A glutamate on a helix of the target, a DUF2789 domain-containing protein from Pseudomonadota, lies where the CDR1 and CDR3 loops of a nanobody meet a surface of acidic and hydrophobic side chains.

Target sequence: MMIDGERNINMLFEQMGMDSDDASIEAFIQNHQLPQSVELSDAPFWSDSQRKFLKDEYHADAGWIEIIDELNTLLHKDAMDAQKLTK

Starting nanobody: EVQLVESGGGLVKPGGSLRLSCAASGRTFSSRAMAWFRQAPGKEREFVSAISSDGSTEYADSVKGRFTISRDNAKNSLYLQMNSLRAEDTAVYYCAAGPLDLSSPSERLFVYWGQGTLVTVSS

Predicted structure:
Amino acid sequence: MMIDGERNINMLFEQMGMDSDDASIEAFIQNHQLPQSVELSDAPFWSDSQRKFLKDEYHADAGWIEIIDELNTLLHKDAMDAQKLTK
Amino acid sequence: EVQLVESGGGLVKPGGSLRLSCAASGRTFSSRAMAWFRQAPGKEREFVSAISSDGSTEYADSVKGRFTISRDNAKNSLYLQMNSLRAEDTAVYYCAAGPLDLSSPSERLFVYWGQGTLVTVSS
Repeated sequence: MMIDGERNINMLFEQMGMDSDDASIEAFIQNHQLPQSVELSDAPFWSDSQRKFLKDEYHADAGWIEIIDELNTLLHKDAMDAQKLTK
Repeated sequence: EVQLVESGGGLVKPGGSLRLSCAASGRTFSSRAMAWFRQAPGKEREFVSAISSDGSTEYADSVKGRFTISRDNAKNSLYLQMNSLRAEDTAVYYCAAGPLDLSSPSERLFVYWGQGTLVTVSS
């Protein structure tokens, strides 16, 4: 059972079986930046179960949608910054 | 999703004061840490100040005692009172919002950013 308003990025990592303290999340984001052309759910570093969780919860559960969107934004930050420089 | 719009930038003489505002959209403002960053021409963006969802504040050493961050959750607004301004404070100032329900994110975890407001301190 999940409680609305208490989900955050730490809980997303925990649900996906990953180290979920702030430092681990920061390191993950820094080390797993995605090019603009690669959607979050298509990233090569997810296990099959992690990929399925991201896809299923994004479409089915409003409580995770915003948090998954925030992770996607963070994982594309370098690509977005580089795009600013080209135009 | 959160949209952030900064205002209050402008030209000010050294020793002067300026108050920046940031208007946030959505219903989750009170559950997010908020921060100000700045970027001077030719330099990397740098942290200025943050305020947690609980109201705890943090300041870069270069602005301590001169700048005051505050928030008004009822108005979905973040503020930066800047006093005793110096030429080195010249920069584009950005409002940033942290992830949902994370009270004190590290600087790299700020997710949403405004377009910035220019502050020029010139003698």

That glutamate is Glu70, with residues numbered sequentially along each chain rather than by an antibody scheme. Every structure and effect on binding here is a computed judgment of a predicted interface, not a measurement. Each mutation is made in the template, meaning the best nanobody so far, and only a mutant that improves on it replaces it.

Is L109S, which replaces a CDR3 leucine lying lightly against the target's Asp22, Ile25, Glu26, Ile29 and Leu74, a neutral change as far as binding goes?

No, it is predicted to be detrimental, and the mutant cannot be placed reliably on the target. Leucine probably covers a hydrophobic patch that a small, polar serine leaves open.

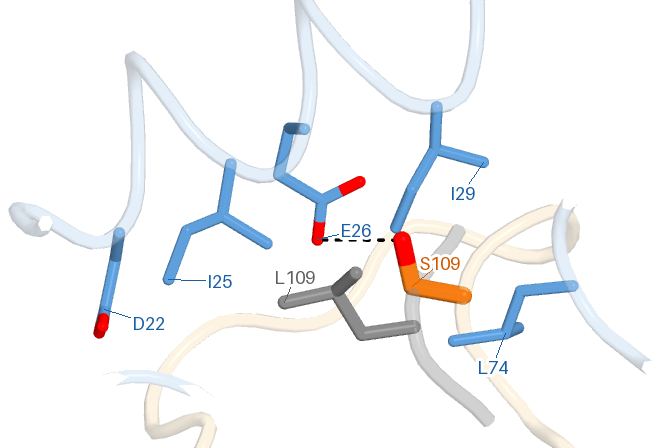
L109S is shown with the old side chain in gray, the new one in orange, and target residues Asp22, Ile25, Glu26, Ile29 and Leu74 in blue. Each close-up shows one of several predicted models, with close polar atoms joined by dashes; the discussion ignores those that don't recur across predictions.

How does binding shift, if at all, with L100P, at a CDR3 leucine whose backbone hydrogen-bonds to the target's Glu70?

It shifts upward in the prediction, and L100P joins the template. Proline rests against the target's Ile67. The binder's Asp101 trades a backbone hydrogen bond to target Asn8 for a side-chain bond and packing, its Leu102 meets target Asp22, and its Arg108 leaves target Glu26. Proline's ring may hold the loop in a shape that suits the site.

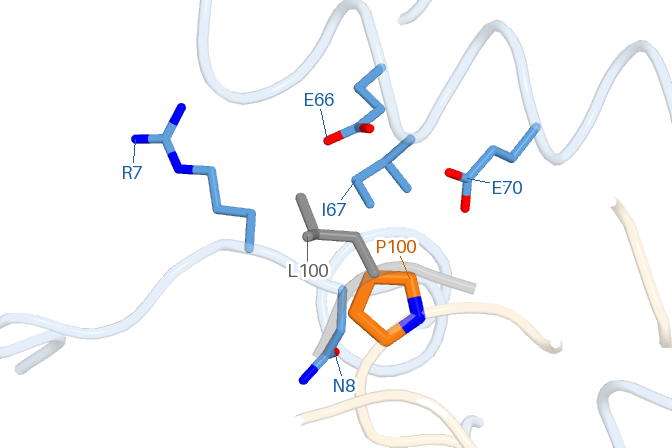
L100P appears with target residues Arg7, Asn8, Glu66, Ile67 and Glu70.

Val111 in CDR3 nestles against the target's Glu70, Thr73 and Leu74. Is the V111Y mutant a stronger or weaker binder than the template?

Much weaker, by prediction, with no dependable binding arrangement. A space that fits valine against this helix probably has no room for a tyrosine ring.

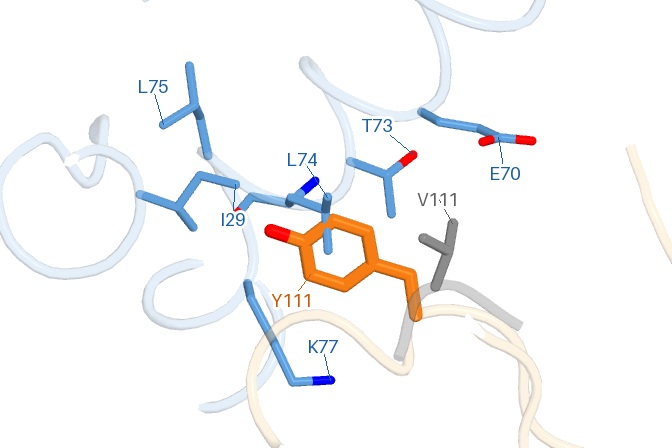
V111Y is laid onto the template's pose near target Glu70, Thr73 and Leu74.

Does R27L raise binding, at a CDR1 arginine that forms salt bridges with the target's Glu6 and Glu66 in this template?

It doesn't; it lowers predicted binding sharply, and the nanobody's position becomes uncertain. The likely cost is the loss of a positive charge near an acidic surface.

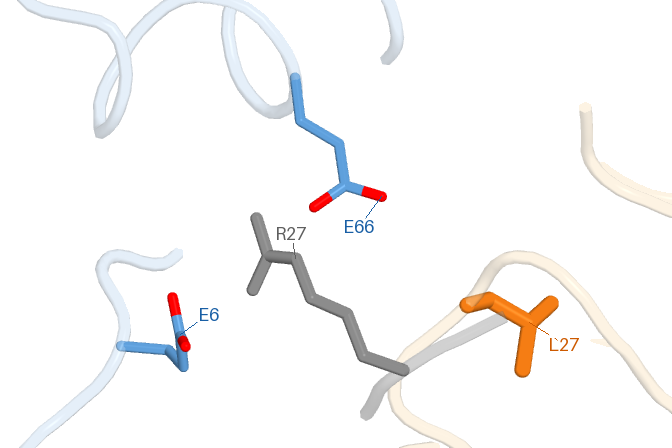
R27L is laid onto the template's pose beside target Glu6 and Glu66.

With the binder's Pro100 resting on the target's Ile67, is the P100F mutant a poorer binder than the template?

Yes, it is predicted to be far poorer, and no trustworthy complex emerges. Phenylalanine frees the backbone from proline's constraint and adds a large ring, either of which could disturb this part of CDR3.

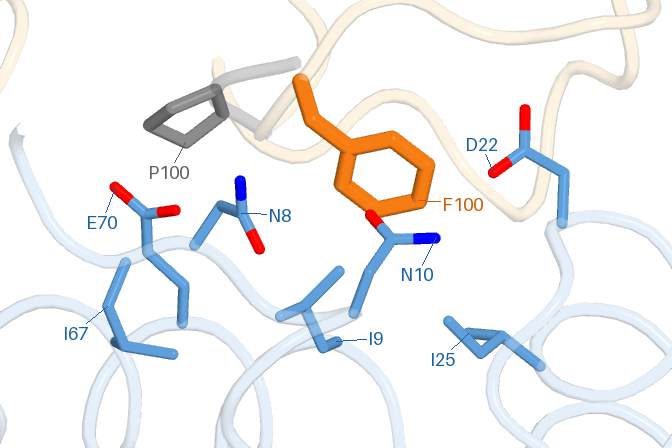
P100F is laid onto the template's pose among target residues including Asn8, Ile9, Ile67 and Glu70.

Arg108 in CDR3 now lies along the target's Ile29 and Gln30 and forms a salt bridge with its Asp78. Is R108L a neutral change?

No, it is computed to be detrimental. Leucine keeps only the Gln30 contact, and the binder's Ser103 loses a hydrogen bond to target Asp22. Arginine seems to serve twice, packing with its long stem and pairing with its charged tip, and leucine imitates only the stem.

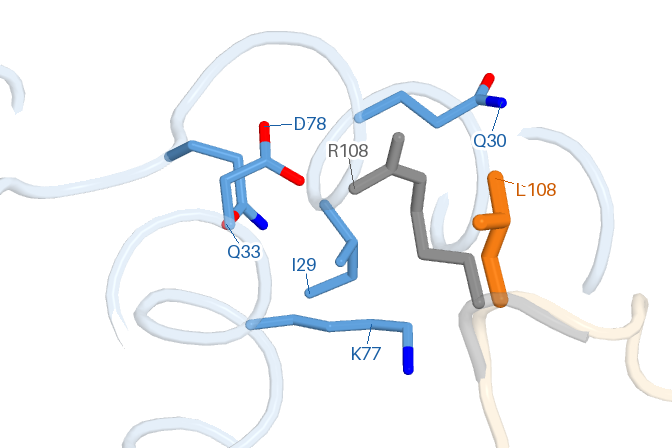
R108L appears with target residues Ile29, Gln30, Gln33, Lys77 and Asp78.

Can you tell me how binding shifts with Y112R, which replaces a CDR3 tyrosine that both leans on and hydrogen-bonds to the target's Glu70?

Predicted binding shifts steeply downward, leaving no well-defined complex. Arginine complements the glutamate's charge, but its flexible chain probably cannot reproduce the fit of a flat ring tipped with a hydroxyl.

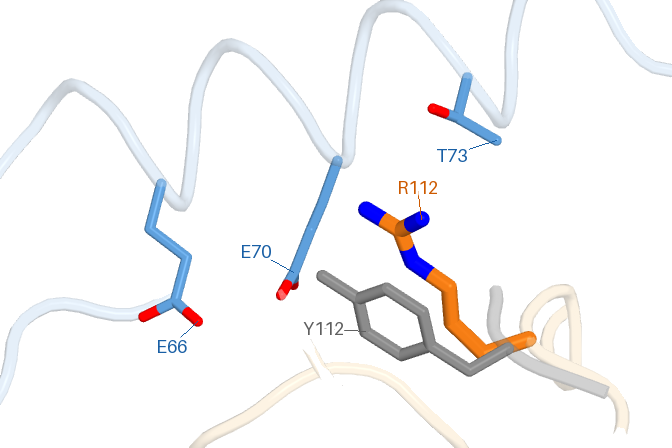
Y112R is laid onto the template's pose near target Glu66, Glu70 and Thr73.

Is P100I, which exchanges the CDR3 proline touching target Ile67 for isoleucine, a stronger or weaker binder than the template?

Far weaker, as modelled, and its placement is unreliable. Leucine, phenylalanine and isoleucine all trail proline, which suggests that backbone shape matters more here than hydrophobic bulk.

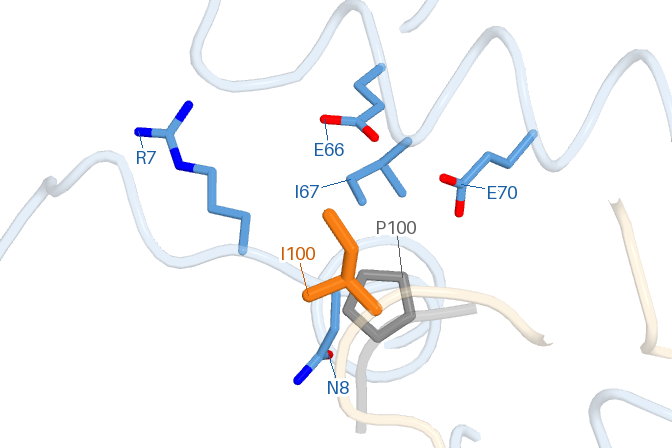
P100I is shown with target residues Arg7, Asn8, Glu66, Ile67 and Glu70.

Ser106 in CDR3 hydrogen-bonds to the target's Glu26 through both backbone and side chain. Does S106N raise binding?

It does in the prediction, so the template becomes L100P+S106N. Asparagine keeps a side-chain hydrogen bond to Glu26. The binder's Leu102 gains contact with target Ile9 and Ile25, while its Ser103 loses the bond to target Asp22. The longer side chain may let the loop settle more snugly, since the new contacts lie away from the mutation itself.

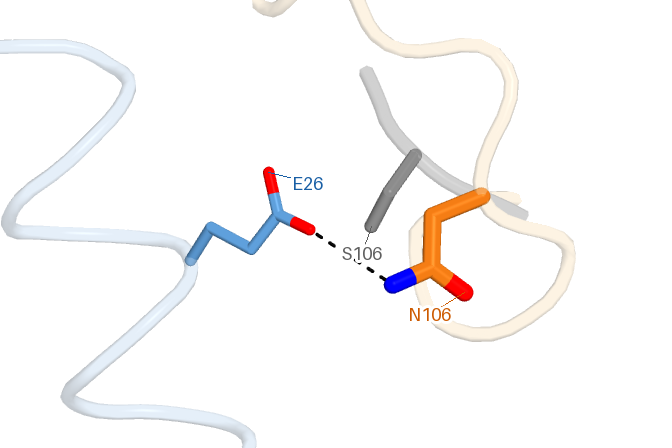
S106N is shown beside target Glu26.

The binder's Arg27 has no consistent target contact in this template. Is the R27E mutant a poorer binder?

Yes, a far poorer one by prediction, with no settled position on the target. Direct contacts don't explain this. Together with R27L, it suggests a longer-range attraction between arginine and the acidic target, which glutamate would turn into repulsion.

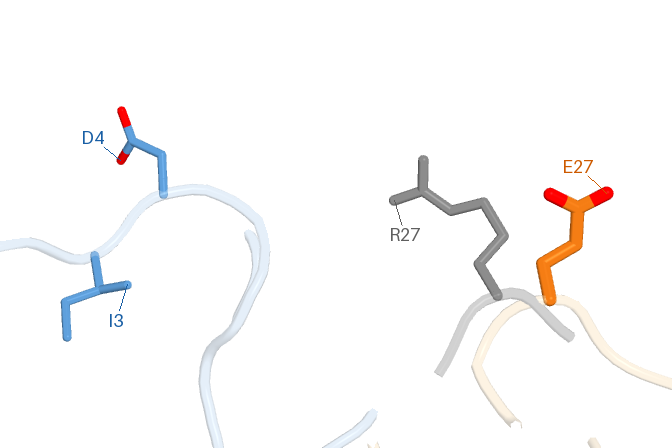
R27E appears with target residues Ile3 and Asp4.

Is R32H neutral for binding, at a CDR1 arginine that forms salt bridges with the target's Glu66 and Glu70?

No, it is predicted to be highly detrimental. Histidine manages only a hydrogen bond to Glu70. The binder's Arg108 gains a salt bridge to target Asp81 but leaves Ile29, and binder Glu1 and Leu102 lose touch with target Glu66 and Ile25, respectively. Being shorter and mostly uncharged, histidine probably cannot hold the glutamate pair.

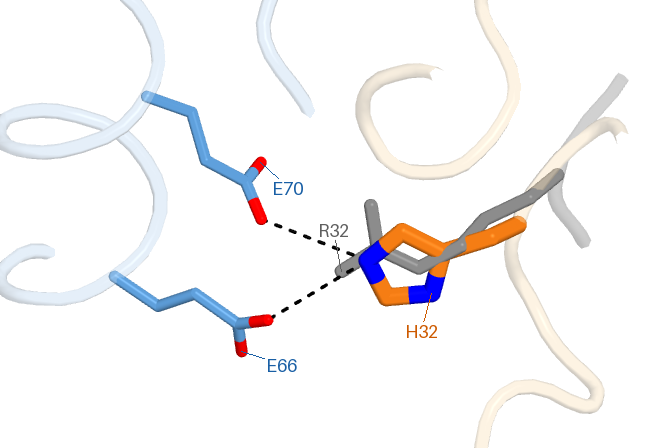
R32H is shown with target Glu66 and Glu70.

Which way, if any, does binding move with F110I, at a CDR3 phenylalanine whose backbone hydrogen-bonds to the target's Lys77?

It moves downward in the prediction. The backbone bond survives and binder Ser103 regains its bond to target Asp22, but the neighboring Val111 slips off target Thr73. The aromatic ring may help by supporting the loop's shape.

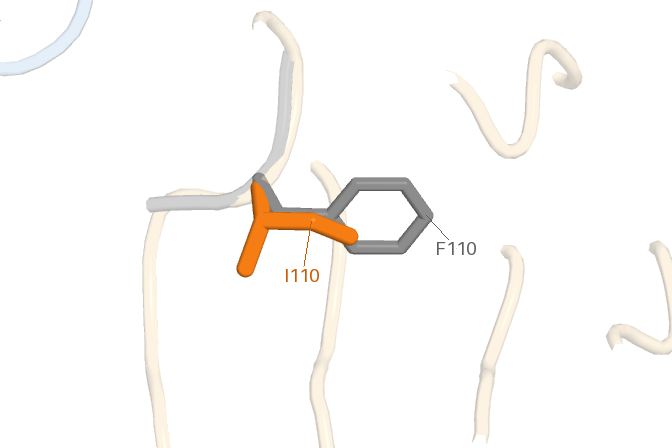
F110I is shown with no target residue close enough to draw.

Is Y112W, which enlarges the CDR3 ring that contacts and hydrogen-bonds to target Glu70, a stronger or weaker binder than the template?

It is expected to be much weaker, and no convincing bound arrangement appears. An aromatic ring alone seems insufficient, as tryptophan is bulkier and puts its hydrogen-bond donor in a different place.

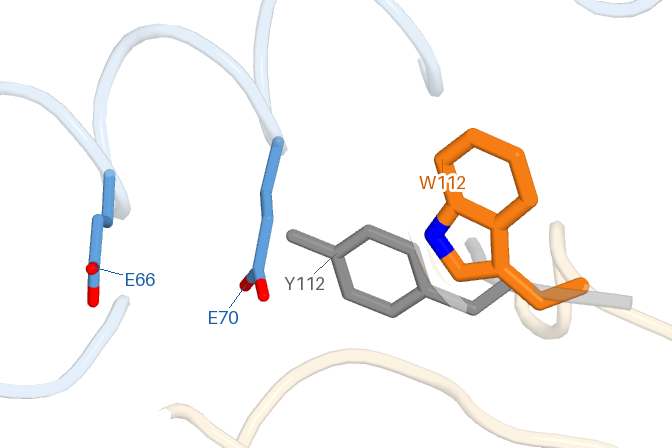
Y112W appears beside target Glu66 and Glu70.

Pro99 in CDR3 only grazes the target's Ile9, Glu70 and Leu74. Does P99L raise binding?

It doesn't; it lowers computed binding. Leucine does press against those same residues, and binder Asn106 adds packing with target Glu26, but binder Leu102 loses target Ile25. Filling the space may come at the price of a loop shape that proline maintains.

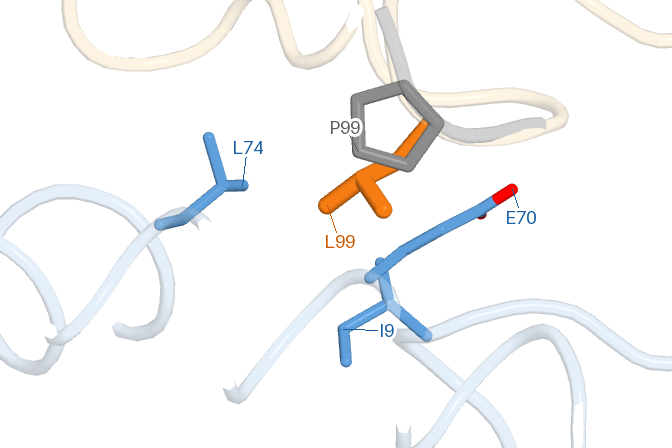
P99L is shown with target residues Ile9, Glu70 and Leu74.

Does R108S, which shortens the CDR3 arginine reaching across target Ile29 and Gln30 to Asp78, make a poorer binder than the template?

Yes, a much poorer one in the prediction, and the complex is left ill-defined. Serine offers neither the charge nor the packing surface, which may be why it costs more than leucine does at this position.

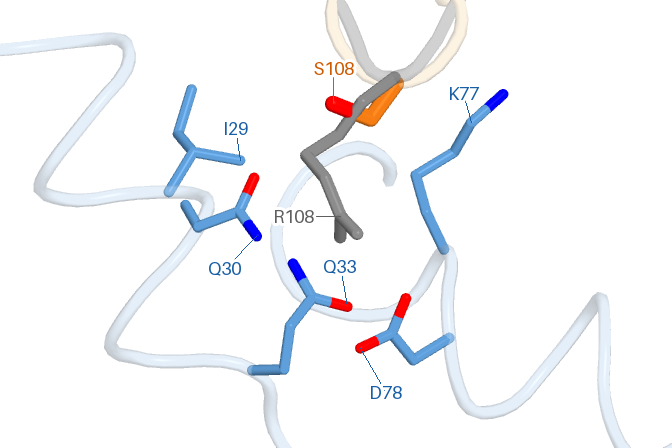
R108S is laid onto the template's pose near target Ile29, Gln30 and Asp78.

Is Y112L a neutral change, given that the binder's tyrosine meets target Glu70 with both packing and a hydrogen bond?

No, it is modelled as severely detrimental, without a credible docking position. Leucine's side chain cannot form a hydrogen bond. With arginine and tryptophan also far behind, the site appears to need tyrosine's ring and hydroxyl together.

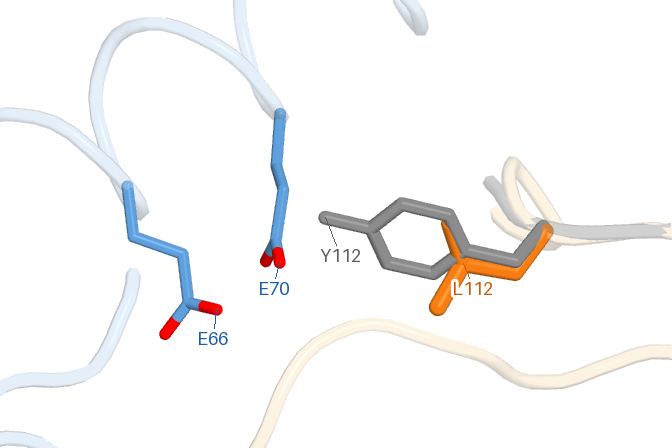
Y112L is laid onto the template's pose beside target Glu66 and Glu70.

Glu107 in CDR3 just brushes the target's Lys77. How does binding shift, if at all, with E107R?

Predicted binding shifts far downward, and the nanobody's placement is doubtful. So light a contact hardly explains so large a drop. Arginine may repel Lys77, or the glutamate may help organize its own loop.

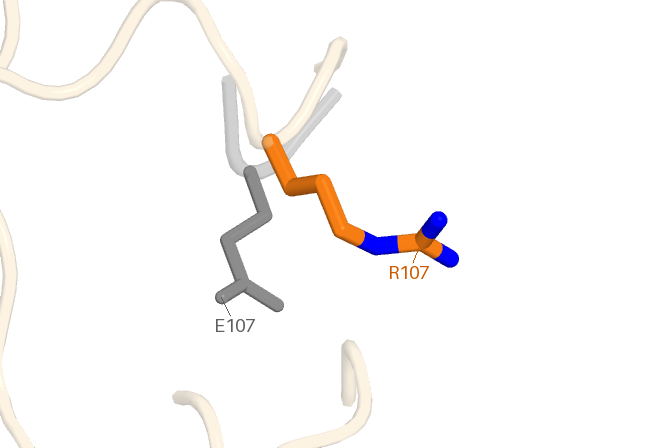
E107R is shown with no target residue near enough to draw.

Asp101 in CDR3 sits against the target's Asn8 and hydrogen-bonds to it. Is the D101G mutant a stronger or weaker binder than the template?

Stronger, by prediction, and D101G is carried forward. Glycine only skims target Asn8, Asn10 and Asp22, but the binder's Pro99 now fits against target Ile9 and Leu74, and its Pro100 forms a backbone-to-backbone hydrogen bond with Ile9. In exchange, binder Leu102 leaves Ile9, and binder Arg108 leaves target Ile29 and Gln30. Glycine probably lets the prolines draw closer, and it also removes a negative charge near Asp22.

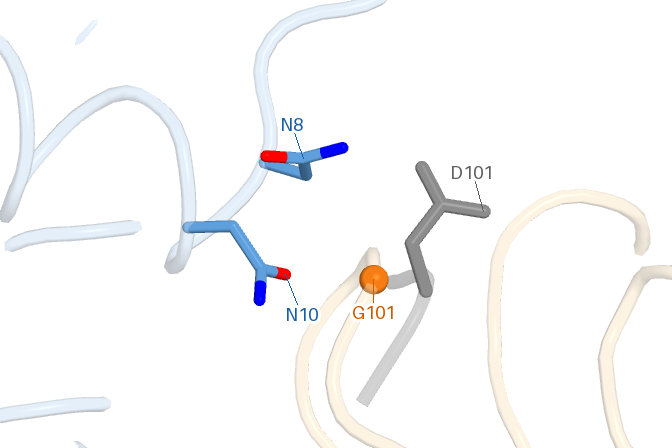
D101G appears with target residues Asn8 and Asn10.

Is L102E, at a CDR3 leucine resting on the target's Asp22 and Ile25, a poorer binder than the template?

Yes, it is predicted to be poorer. Glutamate keeps both contacts but brings its negative charge close to Asp22. Repulsion, along with a charged group beside the nonpolar Ile25, is the likely cause.

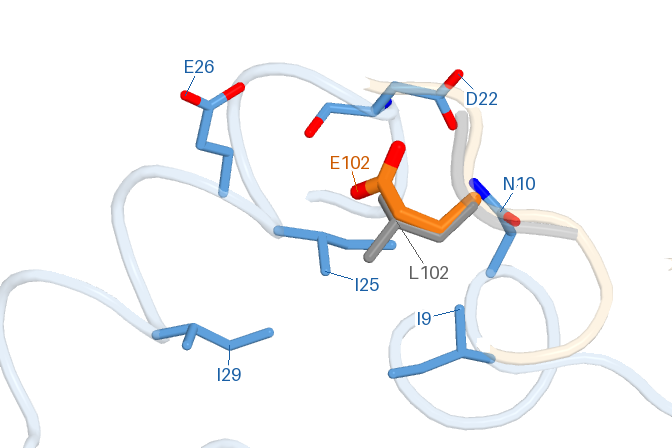
L102E is shown among target residues including Ile9, Asp22, Ile25 and Glu26.

Which design ranks highest overall?

It is L100P+D101G+S106N, which has a confidently modelled interface and is predicted to bind far better than the starting nanobody.

Its sequence: EVQLVESGGGLVKPGGSLRLSCAASGRTFSSRAMAWFRQAPGKEREFVSAISSDGSTEYADSVKGRFTISRDNAKNSLYLQMNSLRAEDTAVYYCAAGPPGLSSPNERLFVYWGQGTLVTVSS

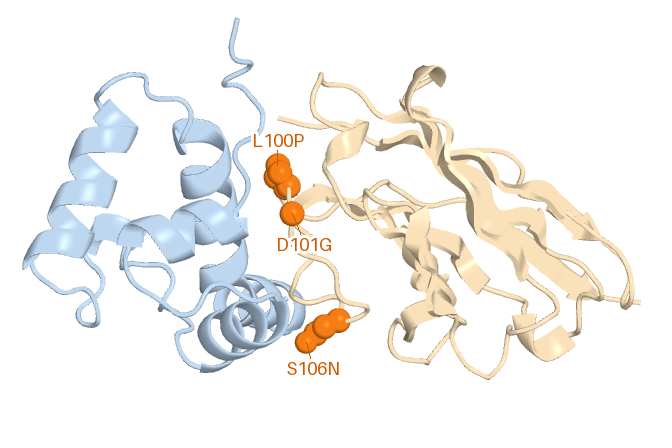
The whole complex is shown with the target in pale blue, the binder in pale orange, and L100P+D101G+S106N as orange spheres.

What does this target want from a binder?

The predictions favor a close fit around the target's Glu70. The binder's Arg32 pairs with that residue and Glu66, its Tyr112 supplies a ring and a hydrogen bond, and its compact Val111 fits against target Glu70, Thr73 and Leu74. Nearby, binder Phe110 bonds through its backbone to target Lys77, and binder Arg108 pairs with target Asp78. Arginine is also favored at binder position 27, even without a steady contact.

Along the rest of CDR3, they favor prolines at 99 and 100 followed by glycine, bringing the loop against the target's Asn8, Ile9 and Leu74. Leucines at binder positions 102 and 109 cover target Ile25 and Ile29. The binder's polar Ser104 and Asn106 hydrogen-bond to target Glu26, and the backbone of its Ser103 to target Asp22.

The predictions disfavor extra bulk at binder positions 99, 100 and 111, substitutes for Tyr112 or the three arginines, smaller side chains at 109 and 110, and negative charge beside the target's Asp22. Acidic as the target is, they favor positive charge only where it fits: arginine at binder position 107 or 112 sharply lowers predicted binding.